Reshaping a nanobody against a NifU domain protein

The target is the NIF system FeS cluster assembly NifU N-terminal domain-containing protein from Candidatus Nanohaloarchaea.

Target sequence: MCLDMYREEILDHSKRPRNEGKLEQEGVESEGKNPSCGDETDIYLKIENGEIKEIKHETDGCAISTASTSILSNRLVGMSTEEVKGLDSDWVQNELEIDLSPMRIKCAMLPVKTIQEALKE

Starting nanobody, numbered sequentially like the target: EVQLVESGGGLVQPGGSLRLSCTASGMISFLLEMGWYRQAPGNQRELAATIDITDYRHYADSVKGRFTISRDKNTVYLQMNSLKPEDTAVYYCHLAELTPRGGEVEYWGQGTQVTVSS

A model of the two together, with the target as the first chain:
């Protein structure tokens, strides 16, 4: 594993977010905001049989929030909604291969927190 | 070892302007964000403005429309217009970087005093 690969992945995903947009079909929508850094995201989920099938998002935020949403939108597909409800900041930091300050962790958690709110409905 | 040196503070009348600058010296591995925080006597240090590696800018509500943050390489600037007595504080430069192992490291300047008084 090259030392700089995860930092370059973060930069790439912050500049070129994957899965950006809205679902073509009806789905679950949730809106998330991080007041500490002004980040906002709209997340659209397709859920079938308690499993996430597709994620789309429209994110306006810092590099960490945008990269987290982009990277995790690929990682969360195929997970059960029960699994997703249990995800925490340790999981997010492991998936992104970073160790962030408490303030920046809130930016990284934005997509997971937003999806978890959607699953309460 | 990264060092942050602020300049541009001073005494101005209400409605006046100041421009703060902060230059980072030393080896920066992966710049994540630079910014300005401020602390008035008796208060906690609070965010004023930040600019990150993608030029995403964030401002505290109390300064939106009056302050403008910008960056040129390792130097960050804060243009402060329409200053109010409430803006009186020590302004601290802040820099966050990611190490090659993905850890976040933060650095703070020593601060520059801004005083807005008639």
């Amino acid at each position: 594993m090259c030392l700089d690969m995860y930092r370059e992945e973060i930069l790439d995903h912050s500049k070129r977010p994957r899965n950006e947009g809205k679902l073509e079909q009806e789905g679950v929508e949730s809106e998330g905001k991080n007041p500490s850094c002004g980040d906002e995201t709209d997340i659209y989920l397709k859920i079938e049989n308690g499993e996430i099938k597709e994620i789309k998002h429209e994110t306006d935020g810092c590099a960490i929030s945008t990269a987290s949403t982009s990277i995790l939108s690929n990682r969360l597909v195929g997970m059960s909604t029960e699994e997703v409800k249990g995800l925490d900041s340790d999981w997010v930091q492991n998936e992104l291969e970073i160790d962030l300050s408490p303030m920046r962790i809130k930016c990284a958690m934005l997509p997971v927190k937003t999806i978890q709110e959607a699953l309460k409905e | 070892e990264v060092q942050l040196v602020e300049s541009g503070g001073g005494l101005v009348q209400p409605g006046g302007s100041l421009r703060l600058s902060c230059t980072a010296s030393g080896m920066i591995s992966f710049l994540l964000e630079m910014g300005w925080y401020r602390q008035a006597p008796g208060n906690q240090r609070e965010l004023a403005a930040t600019i990150d590696i993608t030029d995403y800018r964030h401002y505290a509500d109390s300064v939106k429309g009056r302050f403008t943050i910008s960056r040129d390489k390792n130097t960050v600037y804060l243009q402060m217009n329409s200053l109010k007595p409430e803006d009186t504080a020590v302004y601290y430069c802040h820099l966050a970087e990611l190490t090659p192992r993905g850890g976040e490291v933060e650095y703070w300047g020593q601060g520059t005093q801004v005083t807005v008084s008639s």

All structures and binding effects here are computed predictions, not laboratory measurements.

Problem: How does p.Glu104Ile in CDR3 compare with the starting binder?

Solution: It greatly underperforms in silico, and no reliable binding mode emerges. The binder's Glu104 hydrogen bonds with target Asp99 and Ser101 and forms a salt bridge with target Arg104. Losing its carboxylate probably removes an anchor.

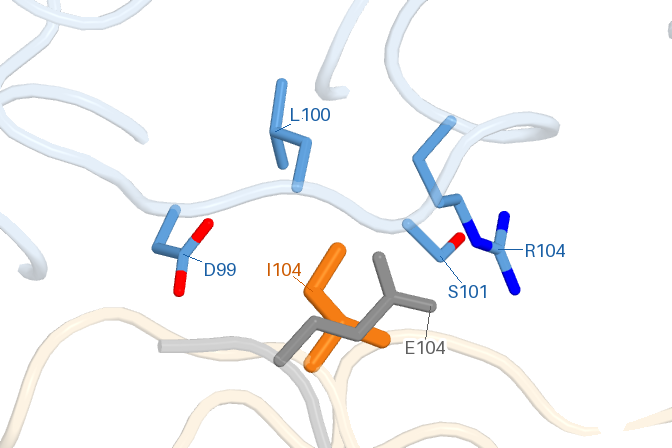
Binder p.Glu104Ile beside target Asp99, Leu100, Ser101 and Arg104, with the old side chain gray, the new one orange and the target blue. Each close-up shows one of several predicted models, with close polar atoms joined by dashes; the text counts only contacts that most of the models share.

Problem: What does p.Tyr56Leu/p.Gly103Leu do?

Solution: The predicted effect is negative. In CDR2, Leu56 still touches target Gly61 and Cys62 but lacks tyrosine's hydrogen bond to the target Gly38 backbone. In CDR3, Leu103 rests against target Asp99, which glycine only grazed.

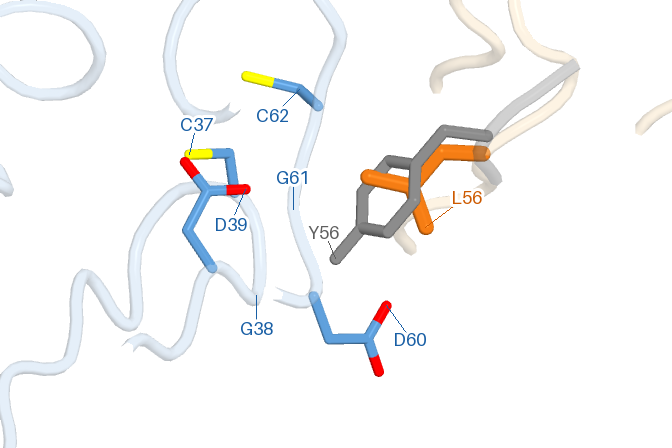
Binder p.Tyr56Leu near target Gly38, Gly61 and Cys62.

Problem: And p.Tyr56Leu alone?

Solution: This mutant falls far behind in silico, with the same contact changes at position 56. Leucine may cover this glycine-rich patch less well than a flat ring. Leu103 apparently softened the loss in the previous mutant.

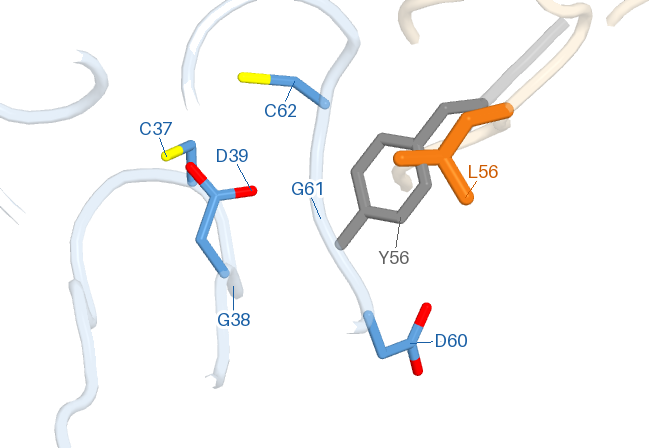
Binder p.Tyr56Leu with target Gly38, Asp60, Gly61 and Cys62.

Problem: How does p.Glu104Tyr fare?

Solution: Its predicted effect is strongly negative. Tyrosine still meets target Leu100, Ser101 and Arg104, and hydrogen bonds to that arginine. However, the salt bridge and the bonds to target Asp99 and Ser101 vanish, suggesting that bulk cannot replace glutamate's polar network.

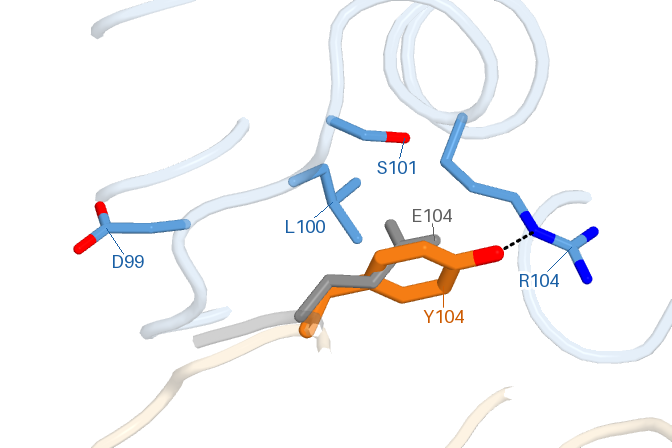
Binder p.Glu104Tyr beside target Asp99, Ser101 and Arg104.

Problem: What follows from p.Phe30Asp/p.Tyr56Trp/p.His58Ile/p.Thr99Asp?

Solution: The mutant underperforms badly in silico. Asp30 in CDR1 gains a salt bridge with target Arg7, while the binder's Asp99 remains peripheral. Trp56 reaches target Asp60 but loses the bond to target Gly38, and Ile58 loses the bond to target Cys37. Binder Glu104 also loosens against target Leu100 and Ser101. No single mutation can be blamed.

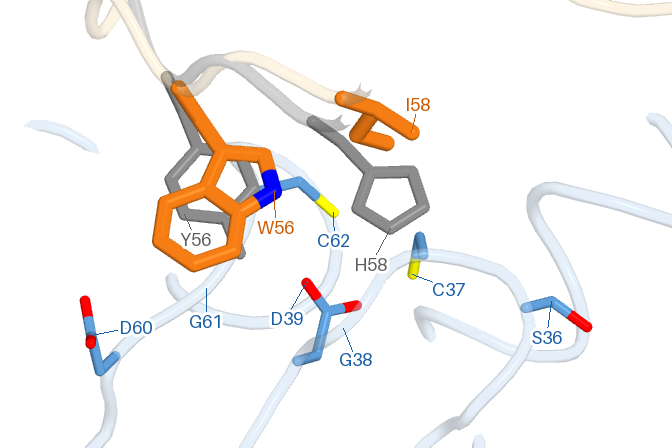
Binder p.Tyr56Trp/p.His58Ile near target Cys37, Gly38, Asp60 and Cys62.

Problem: What about p.His58Ser/p.Gly103Gln?

Solution: The predicted effect is about neutral. Ser58 gives up histidine's packing but keeps its hydrogen bond to the target Cys37 backbone, which may be the more useful contact. Gln103, like glycine, only brushes target Asp99.

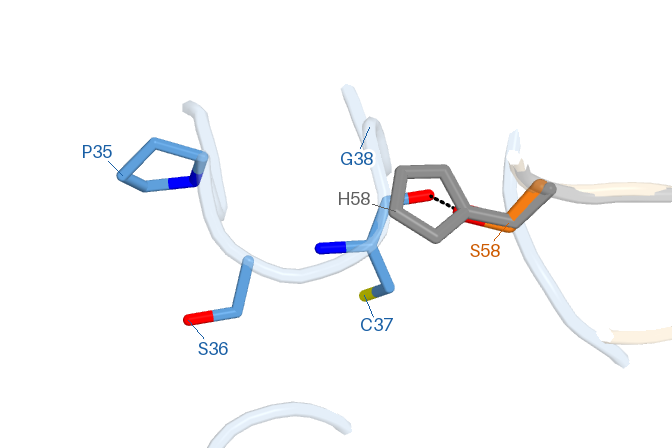
Binder p.His58Ser beside target Pro35, Ser36, Cys37 and Gly38.

Problem: How does p.Leu32Trp/p.Ile53Val/p.His58Phe/p.Pro100Glu compare?

Solution: It underperforms by a wide margin in silico. Trp32 abandons leucine's contacts with target Ile64 and Arg104, and the shorter Val53 no longer reaches target Leu11. Phe58 spreads over target Ser36 to Gly38 without histidine's hydrogen bond, while Glu100 gains a backbone bond to target Tyr6. Lost hydrophobic packing, including that of binder Leu98 against target Arg7, may outweigh the gains.

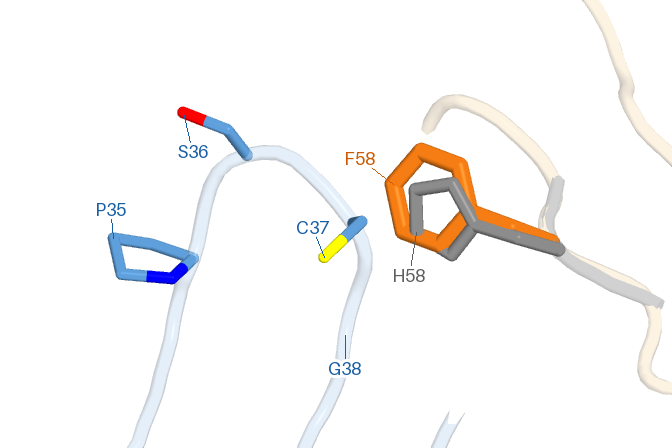
Binder p.His58Phe near target Ser36, Cys37 and Gly38.

Problem: What happens with p.Asp52Met/p.Thr54Trp in CDR2?

Solution: The predicted effect is severely negative, and the binder cannot be placed reliably. Asp52 hydrogen bonded to the backbone of target Ala63, and Thr54 lay against the same residue. Losing that bond, crowding the site, or both could be responsible.

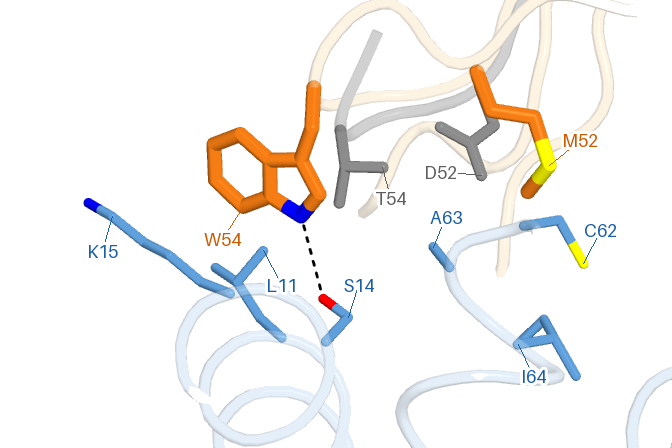
Binder p.Asp52Met/p.Thr54Trp near target Ser14, Lys15 and Ala63.

Problem: How does p.Glu33Gly/p.Tyr56Phe fare?

Solution: It outperforms the start in silico and becomes the current lead. Gly33 in CDR1 surrenders a salt bridge with target Arg104. Phe56 loses tyrosine's hydrogen bond but lies across target Gly38, Asp60, Gly61 and Cys62. Binder Phe30 and Leu98 also gain contacts with target Ile10 and Ile98, respectively. Broader packing may explain the gain, although neither mutation is tested alone.

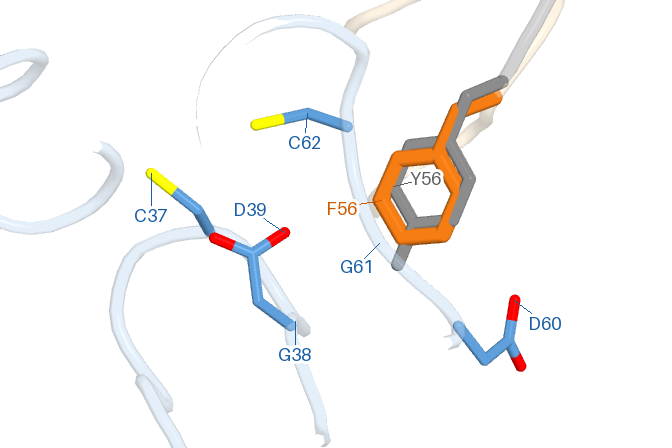
Binder p.Tyr56Phe beside target Gly38, Asp60, Gly61 and Cys62.

Problem: What does p.Gly102Ile in CDR3 do to the current lead?

Solution: The predicted effect is sharply negative. The Gly102 backbone hydrogen bonded with target Tyr6 and Asp99, whereas Ile102 merely skims the latter. With these neighbors, the loop may struggle to accommodate a branched side chain.

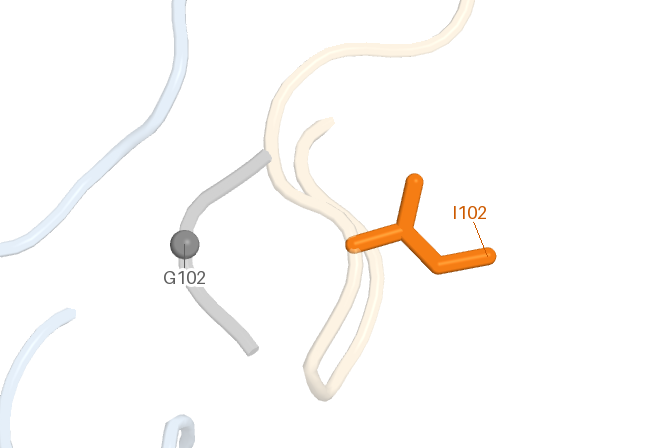
Binder p.Gly102Ile, with the old binder superimposed on the new pose.

Problem: And p.Thr54Ile?

Solution: This mutant outperforms the current lead in silico and replaces it. Threonine packed only against target Ala63, while isoleucine also reaches target Ser14 and Lys15. Its extra hydrocarbon probably fits against that helix, where the lysine's long stem offers nonpolar surface.

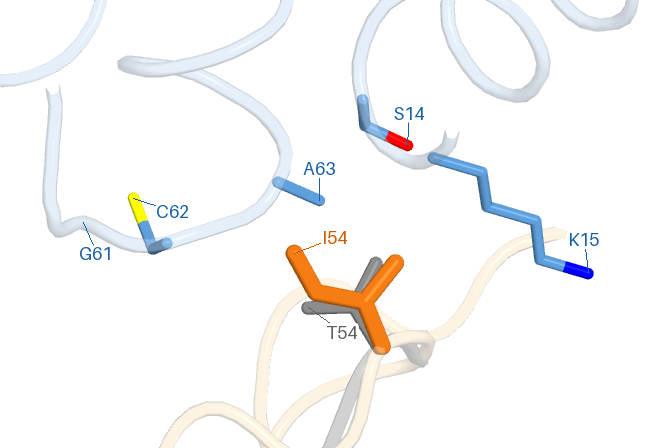
Binder p.Thr54Ile beside target Ser14, Lys15 and Ala63.

Problem: What results from p.Ala96Asp/p.Gly102Ile?

Solution: The pair underperforms in silico. In CDR3, Asp96 forms a salt bridge with target Arg104, which alanine hardly reached. Ile102 again loses the backbone bonds to target Tyr6 and Asp99, and the new charge pair seems insufficient to compensate.

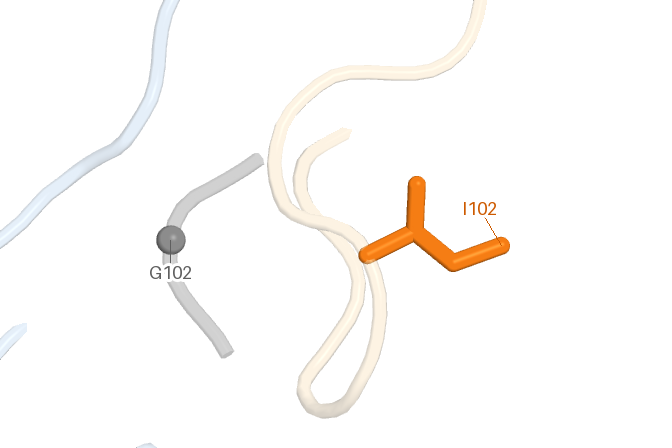
Binder p.Gly102Ile, with the previous binder overlaid on the new pose.

Problem: How does p.Ile54Leu/p.Glu104Asp compare?

Solution: Its predicted effect is negative. Leu54 keeps isoleucine's partners. Asp104 keeps the hydrogen bonds to target Ser101 but loses the backbone bond to target Asp99 and the salt bridge to target Arg104. The shorter acid is the likelier cause, though it is not isolated.

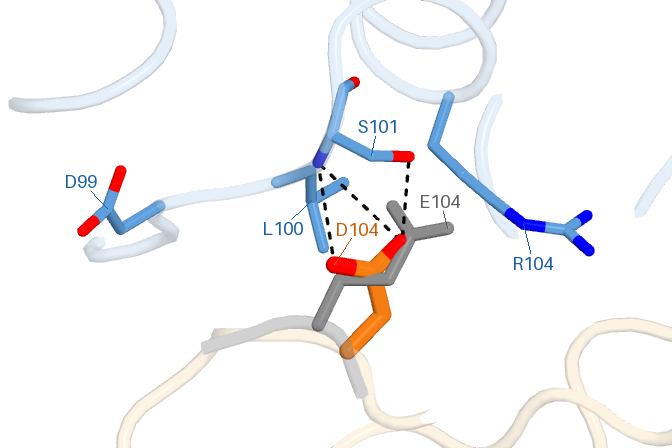
Binder p.Glu104Asp beside target Asp99, Ser101 and Arg104.

Problem: What does p.Gly102Ile do alone, now that the current lead carries Ile54?

Solution: It greatly underperforms in silico. The backbone bonds to target Tyr6 and Asp99 disappear, and binder Phe30 leaves target Ile10 and Ala63. The loss was milder with Asp96 present, suggesting that its salt bridge helps.

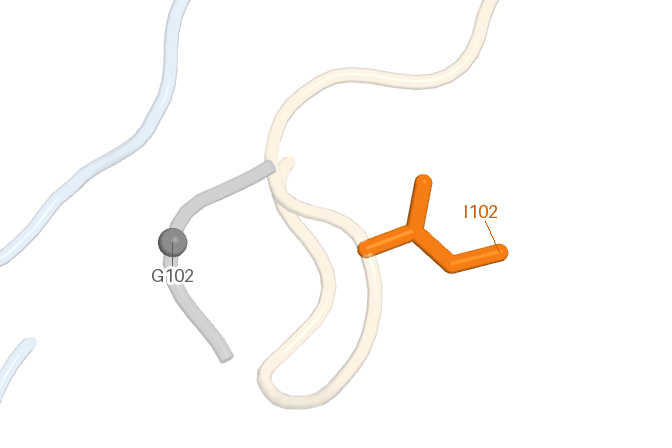
Binder p.Gly102Ile, with the old binder aligned to the new pose.

Problem: What about p.Ala96Asp/p.Thr99Asp/p.Gly102Ile/p.Gly103Arg?

Solution: The predicted effect is positive, and this mutant becomes the current lead. Asp96 pairs with target Arg104, while the binder's Asp99 loses threonine's backbone bond to target Tyr6. Ile102 now nestles against target Tyr6 and Ile98 and keeps the backbone bond to target Asp99, which Arg103 also leans on. Since p.Ala96Asp/p.Gly102Ile underperformed, the mutations at 99, 103 or both probably let the loop seat its isoleucine.

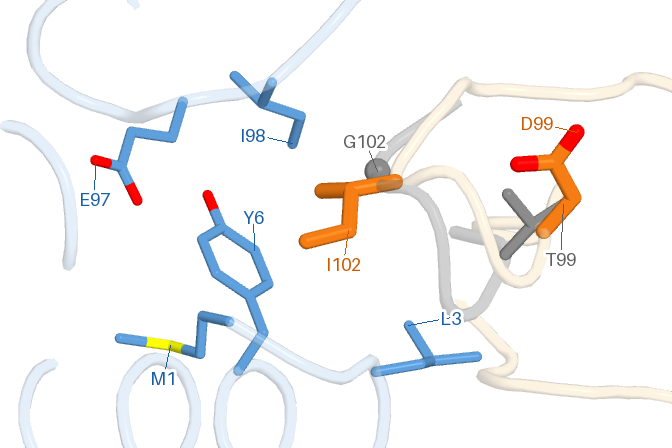
Binder p.Thr99Asp/p.Gly102Ile near target Leu3, Tyr6 and Ile98.

Problem: How does p.Phe30Thr fare?

Solution: It trails the current lead by far in silico. Phenylalanine covered target Leu3, Arg7 and Ile10. Threonine hydrogen bonds to target Arg7 and touches target Leu11 but leaves the other two, and binder Ile53, Ile54 and Leu98 also lose contacts. This helix face appears to prefer a large hydrophobic group.

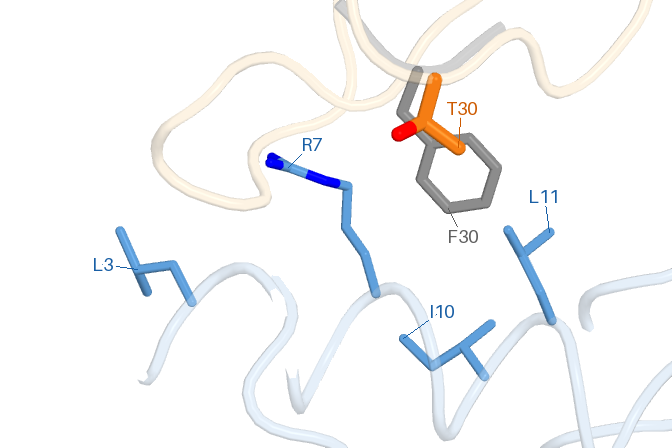
Binder p.Phe30Thr beside target Leu3, Arg7, Ile10 and Leu11.

Problem: What does p.Phe56Asn/p.Pro100Tyr do?

Solution: The predicted effect is strongly negative, with no dependable placement of the binder. Phe56 covered target Gly38 and Asp60 to Cys62, whereas Pro100 scarcely met target Leu3. Losing the ring is a plausible cause, but replacing proline could also disturb CDR3.

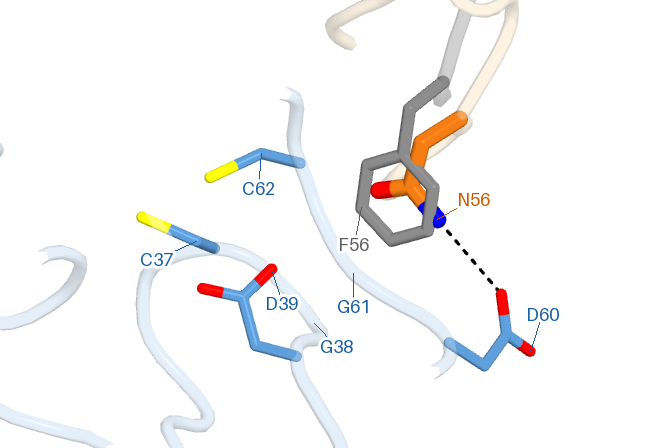
Binder p.Phe56Asn near target Gly38, Asp60, Gly61 and Cys62.

The best design overall carries p.Glu33Gly/p.Thr54Ile/p.Tyr56Phe/p.Ala96Asp/p.Thr99Asp/p.Gly102Ile/p.Gly103Arg. It far outperforms the start in silico, with a confidently predicted interface.

Final sequence: EVQLVESGGGLVQPGGSLRLSCTASGMISFLLGMGWYRQAPGNQRELAATIDIIDFRHYADSVKGRFTISRDKNTVYLQMNSLKPEDTAVYYCHLDELDPRIREVEYWGQGTQVTVSS

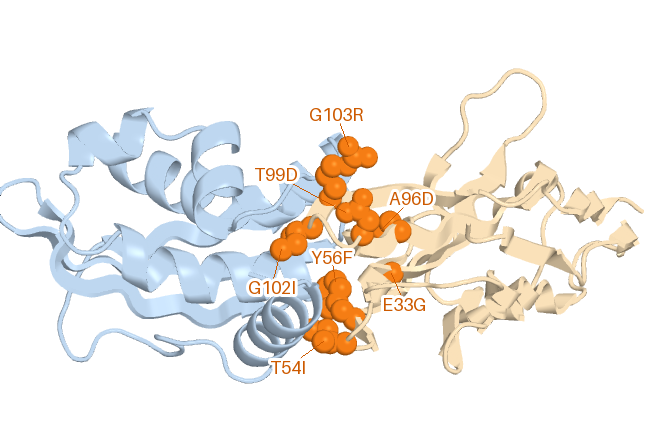
The whole final complex, with the target pale blue, the binder pale orange and side chains that differ from the start as orange spheres.

Against this target, the predictions favor hydrophobic coverage held in place by polar anchors. Binder Phe30, Ile53 and Ile54 cover the target helix from Leu3 to Lys15, Leu32 meets target Ile64, and Phe56 lies over the glycine-rich patch. The favored polar groups are binder Glu104 at target Asp99 and Ser101, Asp96 facing target Arg104, and Asp52 and histidine or serine at 58 bonding to target backbone. Binder Leu98 and Ile102 cover target Tyr6 and Ile98, but Ile102 is favored only alongside the other CDR3 mutations.

The predictions disfavor replacing binder Glu104, putting small polar residues at 30, removing the ring at 56, enlarging 52 and 54 together, and introducing Ile102 alone. A new hydrogen bond or salt bridge is not expected to help if it costs the surrounding fit.